# An antibody Fv against a clostridial DUF3888 protein

The target is a DUF3888 domain-containing protein from Clostridium: MMLLRPTIQQGVDDYYKRYFTETPGVGSGPVEILDIRKDSNGGYDITVNVLPYYGPHNSVGKDQMLLYVTENSTEIKSFQHLESYEIYGSYQDYIIQWPPS

The starting Fv, with each chain numbered sequentially, is: VH: EVQLVESGGSVVQPGRALRLSCAASGITISDYDMYWVRQAPGKGLEWLGVIFRNDDLTYYADSVKGRFTISRDNSKNTLYLQMNSLRIEDTAVYYCAKRKVRRPGQPTFNDVWGQGTTVTVSS VL: QSVLTQPRSVSGSPGQSVTISCTGTSSDVGYSKRFSWYQQHPGKAPKFMIYDVSPSSSGVPDRFSGSKSGNTASLIISGLQAEDEADYYCSSYTSDDELVFGGGTQLTVL

A model of the two together, with the target as the first chain:
């Protein structure tokens, strides 16, 4: 799980940078593993849900990623934005535009 | 269809306690931040507090802090408002509401409010 | 007293446009914050109408729109109809993540 978090954060940053002036974090927050499958090449396809957030409690979205993991690398094969959540307080200042549904 | 249904409102004496329920259907309540809002007779809307989906952290309005507690029971898909040390000024219609979200197929953000349950605090 | 200030009442005739204002009265709300608008008919729960300045959720007529200038949000109702007679509330979040409502504006259609 710790090994995946930098790649997951990169996917979140790449998606949200056009929508928010500061991209939300995944940090030590929850990552839900939905599926793990080994491919014929010895790598793993891992499907995860993640809840990027600001501060201690303002989740901004729910996002699903397909990761390809080998001994030496982790990469994002796909990214899907599933939900946007209302943003609270001063974090509203980060919004350029909402992600499309 | 997403519905929120409040219940448990009644007539109680000052100083007593009362617990309100907010039963949800069409959503899993633990997936969302949830609010309580009240409206005294002839008055405007007053936010009372929130329970966040992350860590079930709660925030309260100053008017009820220390007296009211928000909780949820995920096995019953139900939100609660425990009201202690009730005062006459707590007389109101109480609503539960879900944080606004935008999902695939929706043109904008949407929220859901219950129909309200009435609490009357009188001697 | 609310940190979001609305006029107590406004009125208009059928077919006219009316504007309901909502002004943040502290640095915690207003200028940089997004506003929402709710409609409430007597005996009913509030109905969500406008998020920020965008047109509304599904089922809200196009004649309802929002705007914002500085720490003041406005709900604009064009082509006023009898069923628009209701109470209208703005809301916003404080920097402490508390949801606040304006005091409400009673719209009368004459």
């Amino acid at each position: 799980m710790m090994l995946l978090r930098p790649t997951i954060q990169q996917g979140v940053d790449d998606y949200y940078k056009r929508y928010f002036t500061e991209t939300p974090g995944v940090g030590s927050g929850p990552v839900e593993i939905l599926d793990i499958r080994k491919d014929s090449n010895g790598g793993y396809d891992i499907t995860v849900n993640v809840l990027p957030y600001y501060g201690p409690h303002n989740s901004v979205g729910k996002d699903q990623m397909l990761l390809y993991v080998t001994e030496n690398s982790t990469e994002i094969k796909s990214f899907q934005h599933l939900e946007s959540y209302e943003i609270y307080g001063s974090y509203q200042d980060y919004i350029i535009q909402w992600p499309p549904s | 269809e997403v519905q929120l249904v409040e219940s448990g409102g009644s007539v109680v004496q000052p100083g007593r306690a009362l617990r309100l329920s907010c039963a949800a259907s069409g959503i899993t309540i633990s997936d969302y931040d949830m609010y309580w809002v009240r409206q005294a007779p002839g008055k405007g809307l007053e936010w009372l507090g929130v329970i966040f989906r992350n860590d079930d952290l709660t925030y309260y309005a100053d008017s009820v802090k220390g007296r009211f507690t928000i909780s949820r029971d995920n096995s019953k898909n139900t939100l609660y408002l425990q009201m202690n040390s009730l005062r006459i000024e707590d007389t109101a219609v109480y609503y539960c509401a879900k944080r606004k979200v935008r999902r695939p197929g929706q043109p904008t953000f949407n929220d859901v409010w219950g129909q309200g349950t009435t609490v009357t605090v009188s001697s | 007293q609310s940190v979001l200030t609305q006029p107590r009442s406004v009125s208009g005739s059928p077919g006219q446009s009316v504007t309901i204002s909502c002004t943040g009265t502290s640095s915690d709300v207003g200028y940089s914050k997004r506003f929402s608008w709710y409609q409430q008919h007597p005996g009913k729960a509030p109905k969500f109408m406008i998020y920020d300045v965008s047109p509304s959720s599904s089922g809200v007529p196009d004649r309802f729109s929002g705007s914002k200038s500085g720490n003041t949000a406005s709900l604009i109702i064009s082509g006023l109809q009898a069923e628009d007679e209701a109470d209208y509330y703005c809301s916003s979040y404080t920097s402490d993540d508390e949801l606040v409502f304006g005091g409400g504006t009673q719209l009368t259609v004459l």

All structures and binding effects here are model predictions, and experiments might show otherwise.

## Heavy CDR3 and its neighbors

In round 1, the predicted effect of heavy Asn54Tyr/light Tyr51Glu on binding, judged against the starting design, is a reduction. Heavy Asn54 hydrogen-bonds to target Ser59, and the framework residue light Tyr51 rests against target Glu86 and Trp98. The variant cannot be placed reliably, so its contacts are unknown. A glutamate beside target Glu86 could bring charge repulsion, though the bulkier ring at heavy 54 may also matter.

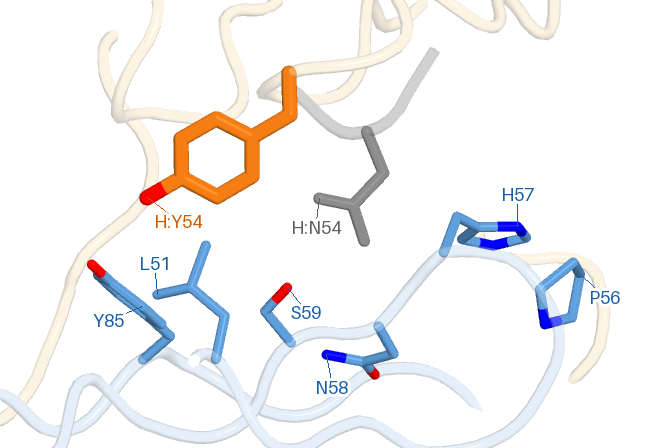
Heavy Asn54Tyr is laid onto the earlier pose near target His57, Asn58 and Ser59, with the old side chain gray, the new one orange and target residues blue. Throughout, dashed lines are the polar contacts of just the one model drawn; some don't hold up in repeat predictions, and the text doesn't count them.

For the binder carrying heavy Arg102Tyr, in round 2, predicted association is disfavored relative to the incumbent, still the starting design. Heavy Arg102 forms a main-chain hydrogen bond with the backbone of target Ser84. Tyrosine could in principle keep that bond, yet no trustworthy complex emerges, and the contacts do not explain why.

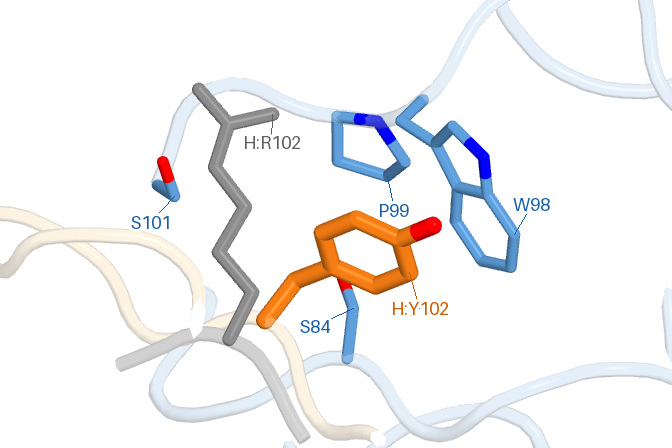
Heavy Arg102Tyr is shown with target Ser84, Trp98, Pro99 and Ser101.

Round 3 pairs heavy Lys100Pro/light Arg34Tyr, and predicted binding moves downward. Heavy Lys100 holds target Glu86 by a salt bridge and a backbone hydrogen bond, while light Arg34 lies against and hydrogen-bonds to target Gln92 and Ile95. Proline has neither a charge nor a backbone NH, making it a plausible culprit, but the pose is unresolved and either replacement could contribute.

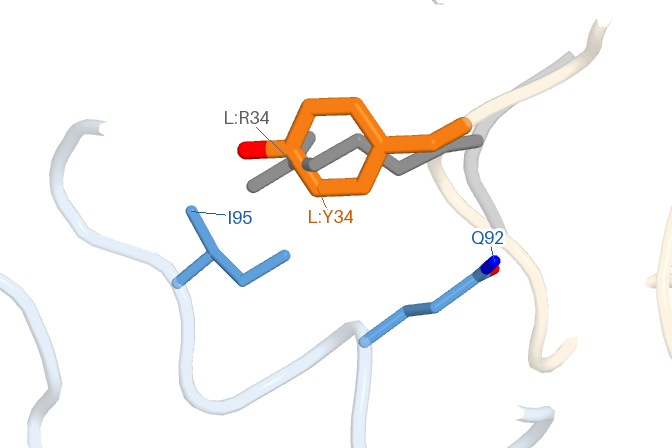
Light Arg34Tyr is shown with target Gln92 and Ile95.

In round 4, heavy Arg102Leu/Phe109Ser reduces predicted binding. Besides altering the residue paired with target Ser84, it removes the ring of heavy Phe109, which covers target Ser84, Tyr85 and Trp98. Serine is probably too small and polar for that largely aromatic surface, although no dependable structure is available to separate the two effects.

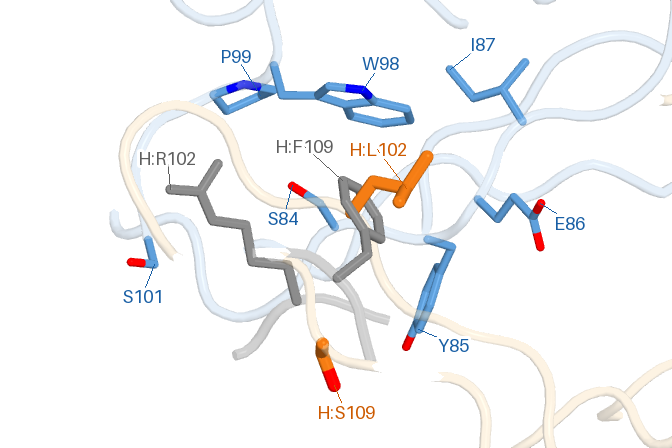
Heavy Arg102Leu/Phe109Ser is overlaid on the earlier pose beside target Ser84, Tyr85, Trp98 and Pro99.

The computed effect of heavy Lys100Arg/Val101Thr in round 5 is a reduction in binding. Arginine keeps the positive charge facing target Glu86, while threonine puts a hydroxyl where heavy Val101 leans on target Tyr85. Both replacements look conservative, yet the binding mode becomes uncertain. Burying a polar group against the ring is one possible cost.

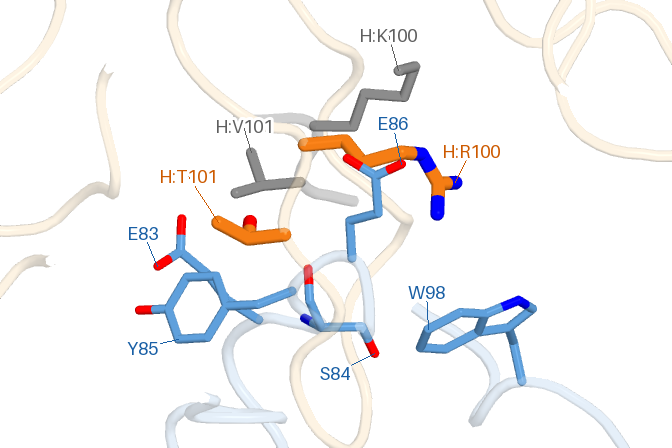
Heavy Lys100Arg/Val101Thr is overlaid on the earlier pose along target Glu83 to Glu86.

With heavy Phe52Ile/Lys100Arg, in round 6, association is expected to be less favorable than for the incumbent. Heavy Phe52 sits against target His57 and Tyr88, and a branched isoleucine may fit those rings less well than a flat phenyl group. The variant has no credible placement, and the arginine has not been tested alone, so the cause remains open.

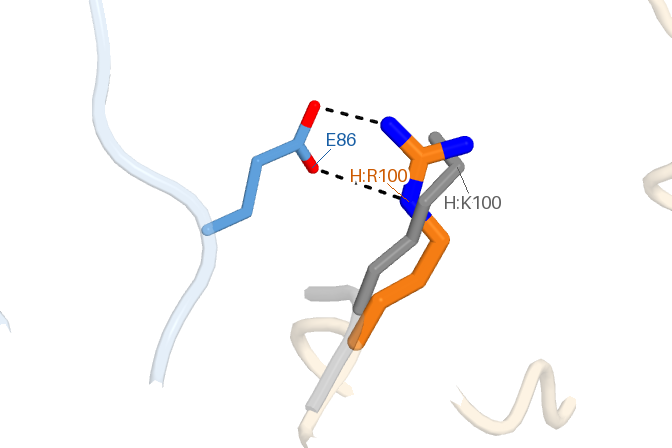
Heavy Lys100Arg is shown with target Glu86.

## The light-chain loops and the target's short helix

Round 7 introduces light Lys33Tyr, and predicted binding moves upward. The lysine only grazes target Gly89, Ser90 and Gln92, whereas tyrosine lies against them and hydrogen-bonds to the Ser90 backbone. A rigid ring with a polar tip appears to suit this helix entrance, where glycine leaves the main chain accessible.

Nearby, light Ser32 settles against target Asp93, while light Arg34 loses its packing with target Gln92 and light Tyr93 its hydrogen bond to target Glu86. The variant becomes the incumbent.

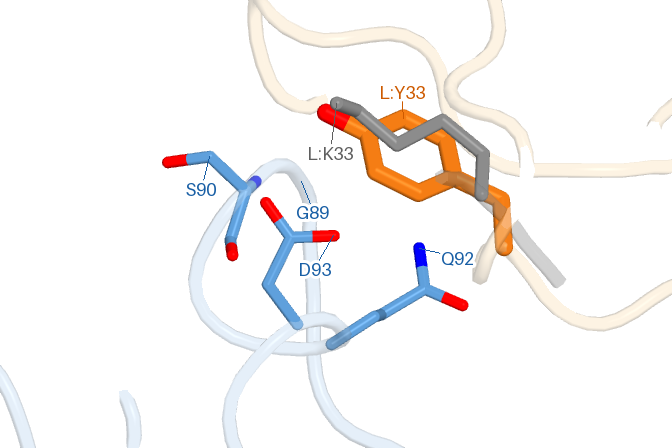
Light Lys33Tyr is shown with target Gly89, Ser90, Gln92 and Asp93.

In round 8, heavy Lys100Pro/light Tyr33Lys sharply reduces predicted binding. It gives up the new tyrosine's hold on the helix along with the salt bridge to target Glu86. Because light 33 reverts, this is simply the starting design with proline at heavy 100. Its lack of a reliable pose suggests that the proline alone disrupts the original interface.

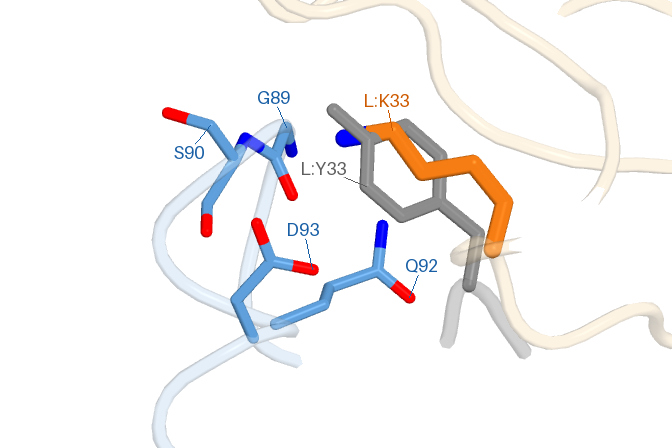
Light Tyr33Lys is overlaid on the earlier pose beside target Gly89, Ser90, Gln92 and Asp93.

The modelled effect of light Ser36Gln/Tyr93Arg in round 9 is a large reduction in binding. Light Ser36 only skirts target Glu86, but light Tyr93 rests on both Glu86 and Tyr88. Arginine might seem a natural partner for the glutamate, yet no convincing complex forms. The ring's shape may matter more than added charge, or glutamine may crowd the site.

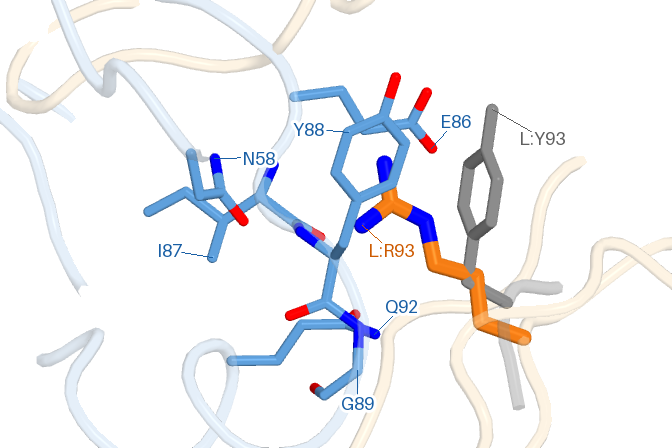
Light Tyr93Arg is overlaid on the earlier pose near target Glu86, Ile87, Tyr88 and Gly89.

For the binder carrying heavy Leu57Ser/light Ser32Asn, in round 10, predicted association is favored over the incumbent. Light Ser32 contacts and hydrogen-bonds to target Asp93; asparagine instead bonds to the backbones of target Gln92 and Ile95. Its amide reaches further and can both donate and accept, which suits exposed main chain.

Heavy 57 stays at the fringe of target His57, and heavy Tyr32 loses contact with target Tyr85. The asparagine is the likelier contributor, though it is not isolated, and both replacements are kept.

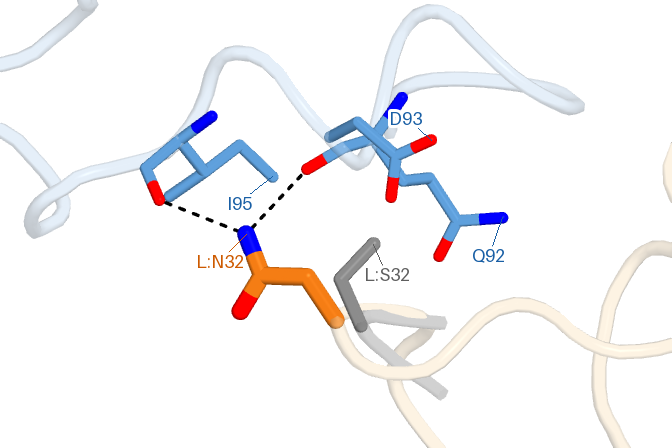
Light Ser32Asn is shown with target Gln92, Asp93 and Ile95.

## The tip of heavy CDR3 and the target's central loop

Round 11 combines heavy Pro104Val/light Asp97Gly, and predicted binding falls steeply. In the incumbent, heavy Pro104 touches target Leu82, and light Asp97 hydrogen-bonds to the backbone of target Gly89. Removing a proline and adding a glycine could loosen both CDR3 loops, but with no settled pose this is only an inference.

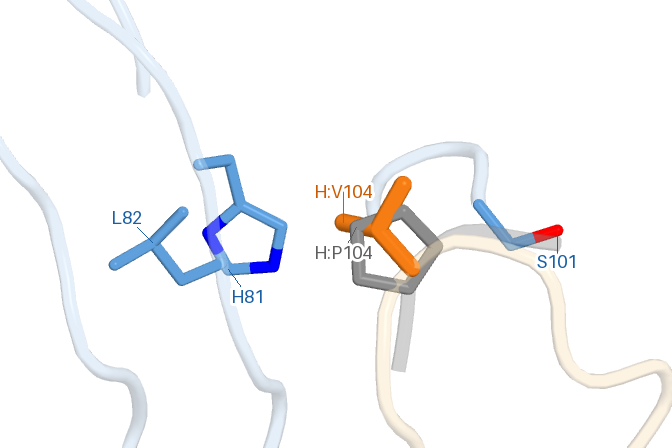
Heavy Pro104Val is shown with target His81, Leu82 and Ser101.

In round 12, heavy Asp33Ala/Asp55Glu greatly weakens predicted binding. Heavy Asp33 lies against target Tyr88 and hydrogen-bonds to it, whereas heavy Asp55 merely brushes target His57. The variant's position is undetermined. Alanine cannot supply the side-chain hydrogen bond, so it is the stronger suspect.

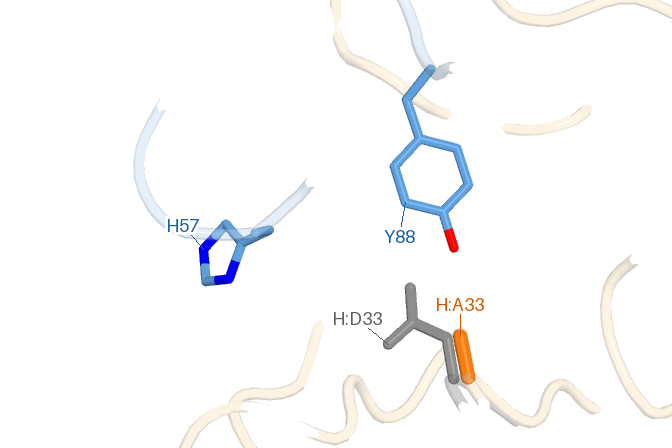
Heavy Asp33Ala is overlaid on the earlier pose beside target His57 and Tyr88.

Round 13 revisits heavy Lys100Arg/Val101Thr, and its computed effect against the present incumbent is a large reduction in binding. Heavy Val101 now contacts target Glu83 as well as Tyr85, and heavy Lys100 still grips target Glu86. Again the complex is unresolved. The pair is thus disfavored in two backgrounds, without showing which member is responsible.

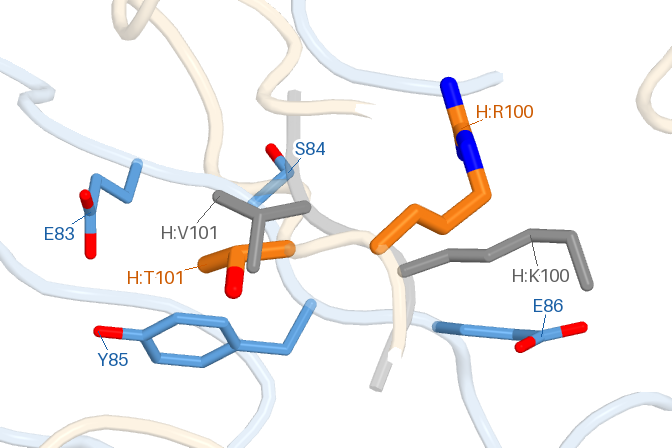
Heavy Lys100Arg/Val101Thr is overlaid on the earlier pose beside target Glu83, Ser84, Tyr85 and Glu86.

For the binder carrying heavy Gly105Asn/light Asn32Leu, in round 14, predicted association is strongly disfavored. Leucine cannot reproduce the amide's bonds to target Gln92 and Ile95 and makes no lasting contact. Neighboring light Tyr33 also loses its bond to target Ser90.

Heavy 105 remains marginal to target Ser101, and although heavy Pro104 gains packing and a backbone bond there, these evidently do not compensate. The pattern supports a polar side chain at light 32.

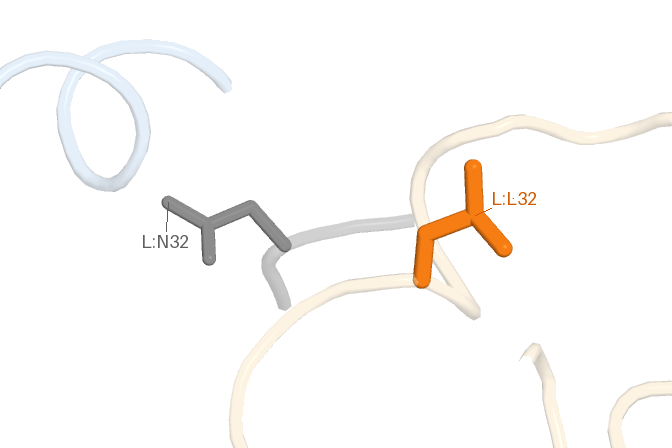
Light Asn32Leu is shown with the old binder laid onto the new pose, and no target residue is close enough to be drawn.

## The aromatic surfaces of the interface

Round 15 brings heavy Phe109Trp/light Asp97Met, and predicted binding rises. Tryptophan covers the same target residues as phenylalanine, Ser84, Tyr85 and Trp98, perhaps more fully with its larger ring. Methionine trades the aspartate's bond to target Gly89 for nonpolar contact with target Tyr88, so that bond appears dispensable. Heavy Ser57 also gains a hydrogen bond to target His57. Neither replacement can be credited alone, and both pass into the incumbent.

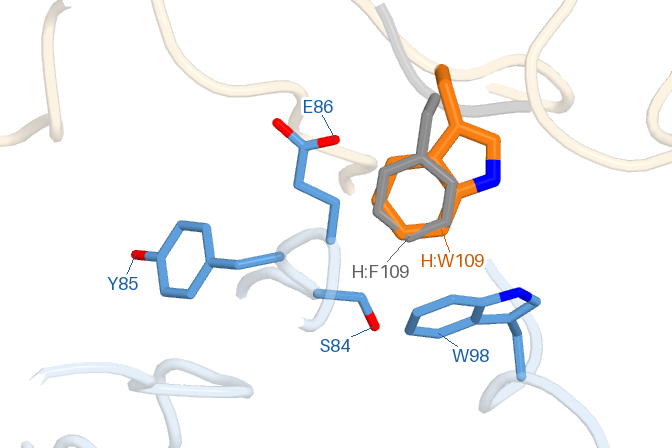
Heavy Phe109Trp is shown with target Ser84, Tyr85, Glu86 and Trp98.

In round 16, heavy Lys100Arg/Arg102Trp boosts predicted binding. Heavy Arg100 keeps the salt bridge to target Glu86, though not the lysine's backbone bond or packing. Heavy Trp102 retains the main-chain bond to target Ser84 and lies against Ser84, Pro99 and Pro100, replacing the old arginine's bond to target Pro99 and contact with Ser101. Proline rings are good partners for an indole, but tyrosine's result in the starting background warns that aromaticity alone may not suffice.

Heavy Tyr32 gains contacts with target Glu83 and Tyr85, and heavy Tyr35 bonds to target Tyr88. Meanwhile heavy Pro104, heavy Gln106 and light Tyr51 lose contacts with target Leu82, Ser101 and Trp98, respectively. Both replacements are carried forward, so the earlier losses involving heavy Arg100 may reflect its partners or the background.

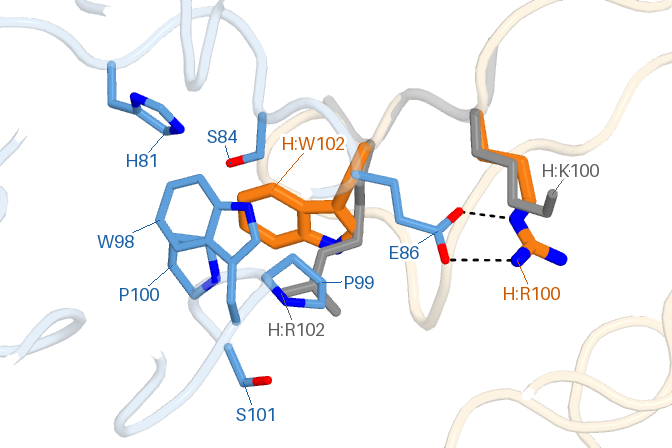
Heavy Lys100Arg/Arg102Trp is shown with target Ser84, Glu86, Trp98, Pro99 and Pro100.

The predicted effect of heavy Tyr32Val/light Tyr33Phe on binding, in round 17, is a reduction. Valine loses the tyrosine's hydrogen bond to target Glu83 and its contact with Tyr85. Phenylalanine still covers target Gly89, Ser90 and Gln92, but loses the Ser90 bond and contact with Asp93. Light Tyr31 also releases target Asp93, and heavy Tyr35 releases Tyr88, while heavy Asp55 gains a bond to target His57. Either missing hydroxyl, or the missing heavy-chain ring, could account for the decline.

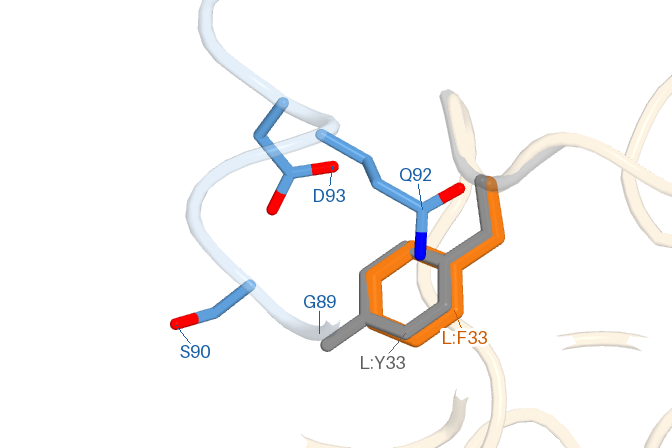
Light Tyr33Phe is shown with target Gly89, Ser90, Gln92 and Asp93.

With heavy Tyr35Asn/Phe52Leu, in round 18, association is expected to be disfavored relative to the incumbent. Asparagine no longer reaches target Tyr88, and leucine leaves that ring too, only skimming target Pro56 and His57. Heavy Trp109 loses contact with target Ser84 and Trp98, heavy Tyr32 leaves target Tyr85, and heavy Arg53 approaches the like-charged target Lys62. New contacts appear at target Pro30 and His81, suggesting that the binder shifts when its support around Tyr88 shrinks.

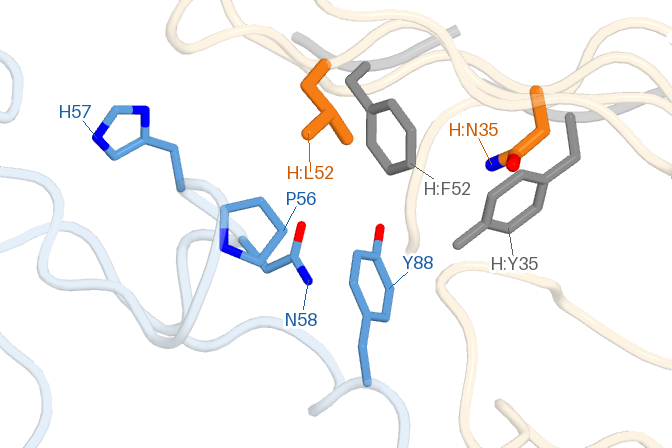
Heavy Tyr35Asn/Phe52Leu is shown with target Pro56, His57, Asn58 and Tyr88.

## The interface as a whole

The best design is the incumbent from round 16, carrying heavy Leu57Ser/Lys100Arg/Arg102Trp/Phe109Trp and light Ser32Asn/Lys33Tyr/Asp97Met. It has a confidently modelled interface and is predicted to bind far better than the start.

Its sequence is: VH: EVQLVESGGSVVQPGRALRLSCAASGITISDYDMYWVRQAPGKGLEWLGVIFRNDDSTYYADSVKGRFTISRDNSKNTLYLQMNSLRIEDTAVYYCAKRRVWRPGQPTWNDVWGQGTTVTVSS VL: QSVLTQPRSVSGSPGQSVTISCTGTSSDVGYNYRFSWYQQHPGKAPKFMIYDVSPSSSGVPDRFSGSKSGNTASLIISGLQAEDEADYYCSSYTSDMELVFGGGTQLTVL

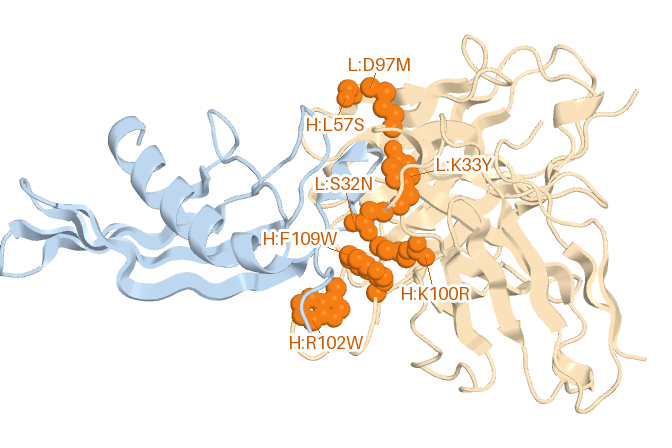
The final complex shows the target in pale blue, the binder in pale orange and the side chains that differ from the start as orange spheres.

Along target Glu83 to Glu86, the predictions favor positive charges at heavy 100 and 103 facing the glutamates, with valine at heavy 101 and tyrosine at heavy 32 against target Tyr85. They favor tryptophans at heavy 102 and 109 over the adjoining surface of target Trp98, Pro99 and Pro100. Around target Tyr88, they favor keeping the rings of heavy Phe52 and light Tyr93 and the hydrogen bonds of heavy Asp33 and Tyr35. At the short helix, they favor side chains that bond to the target's backbone: asparagine at light 32 and, with the most direct evidence, tyrosine at light 33.

The predictions argue against proline at heavy 100 and tyrosine at heavy 102. More tentatively, since these changes come in pairs, they disfavor an acid at light 51 beside target Glu86, a nonpolar residue at light 32, and smaller side chains in place of the interface's aromatic rings.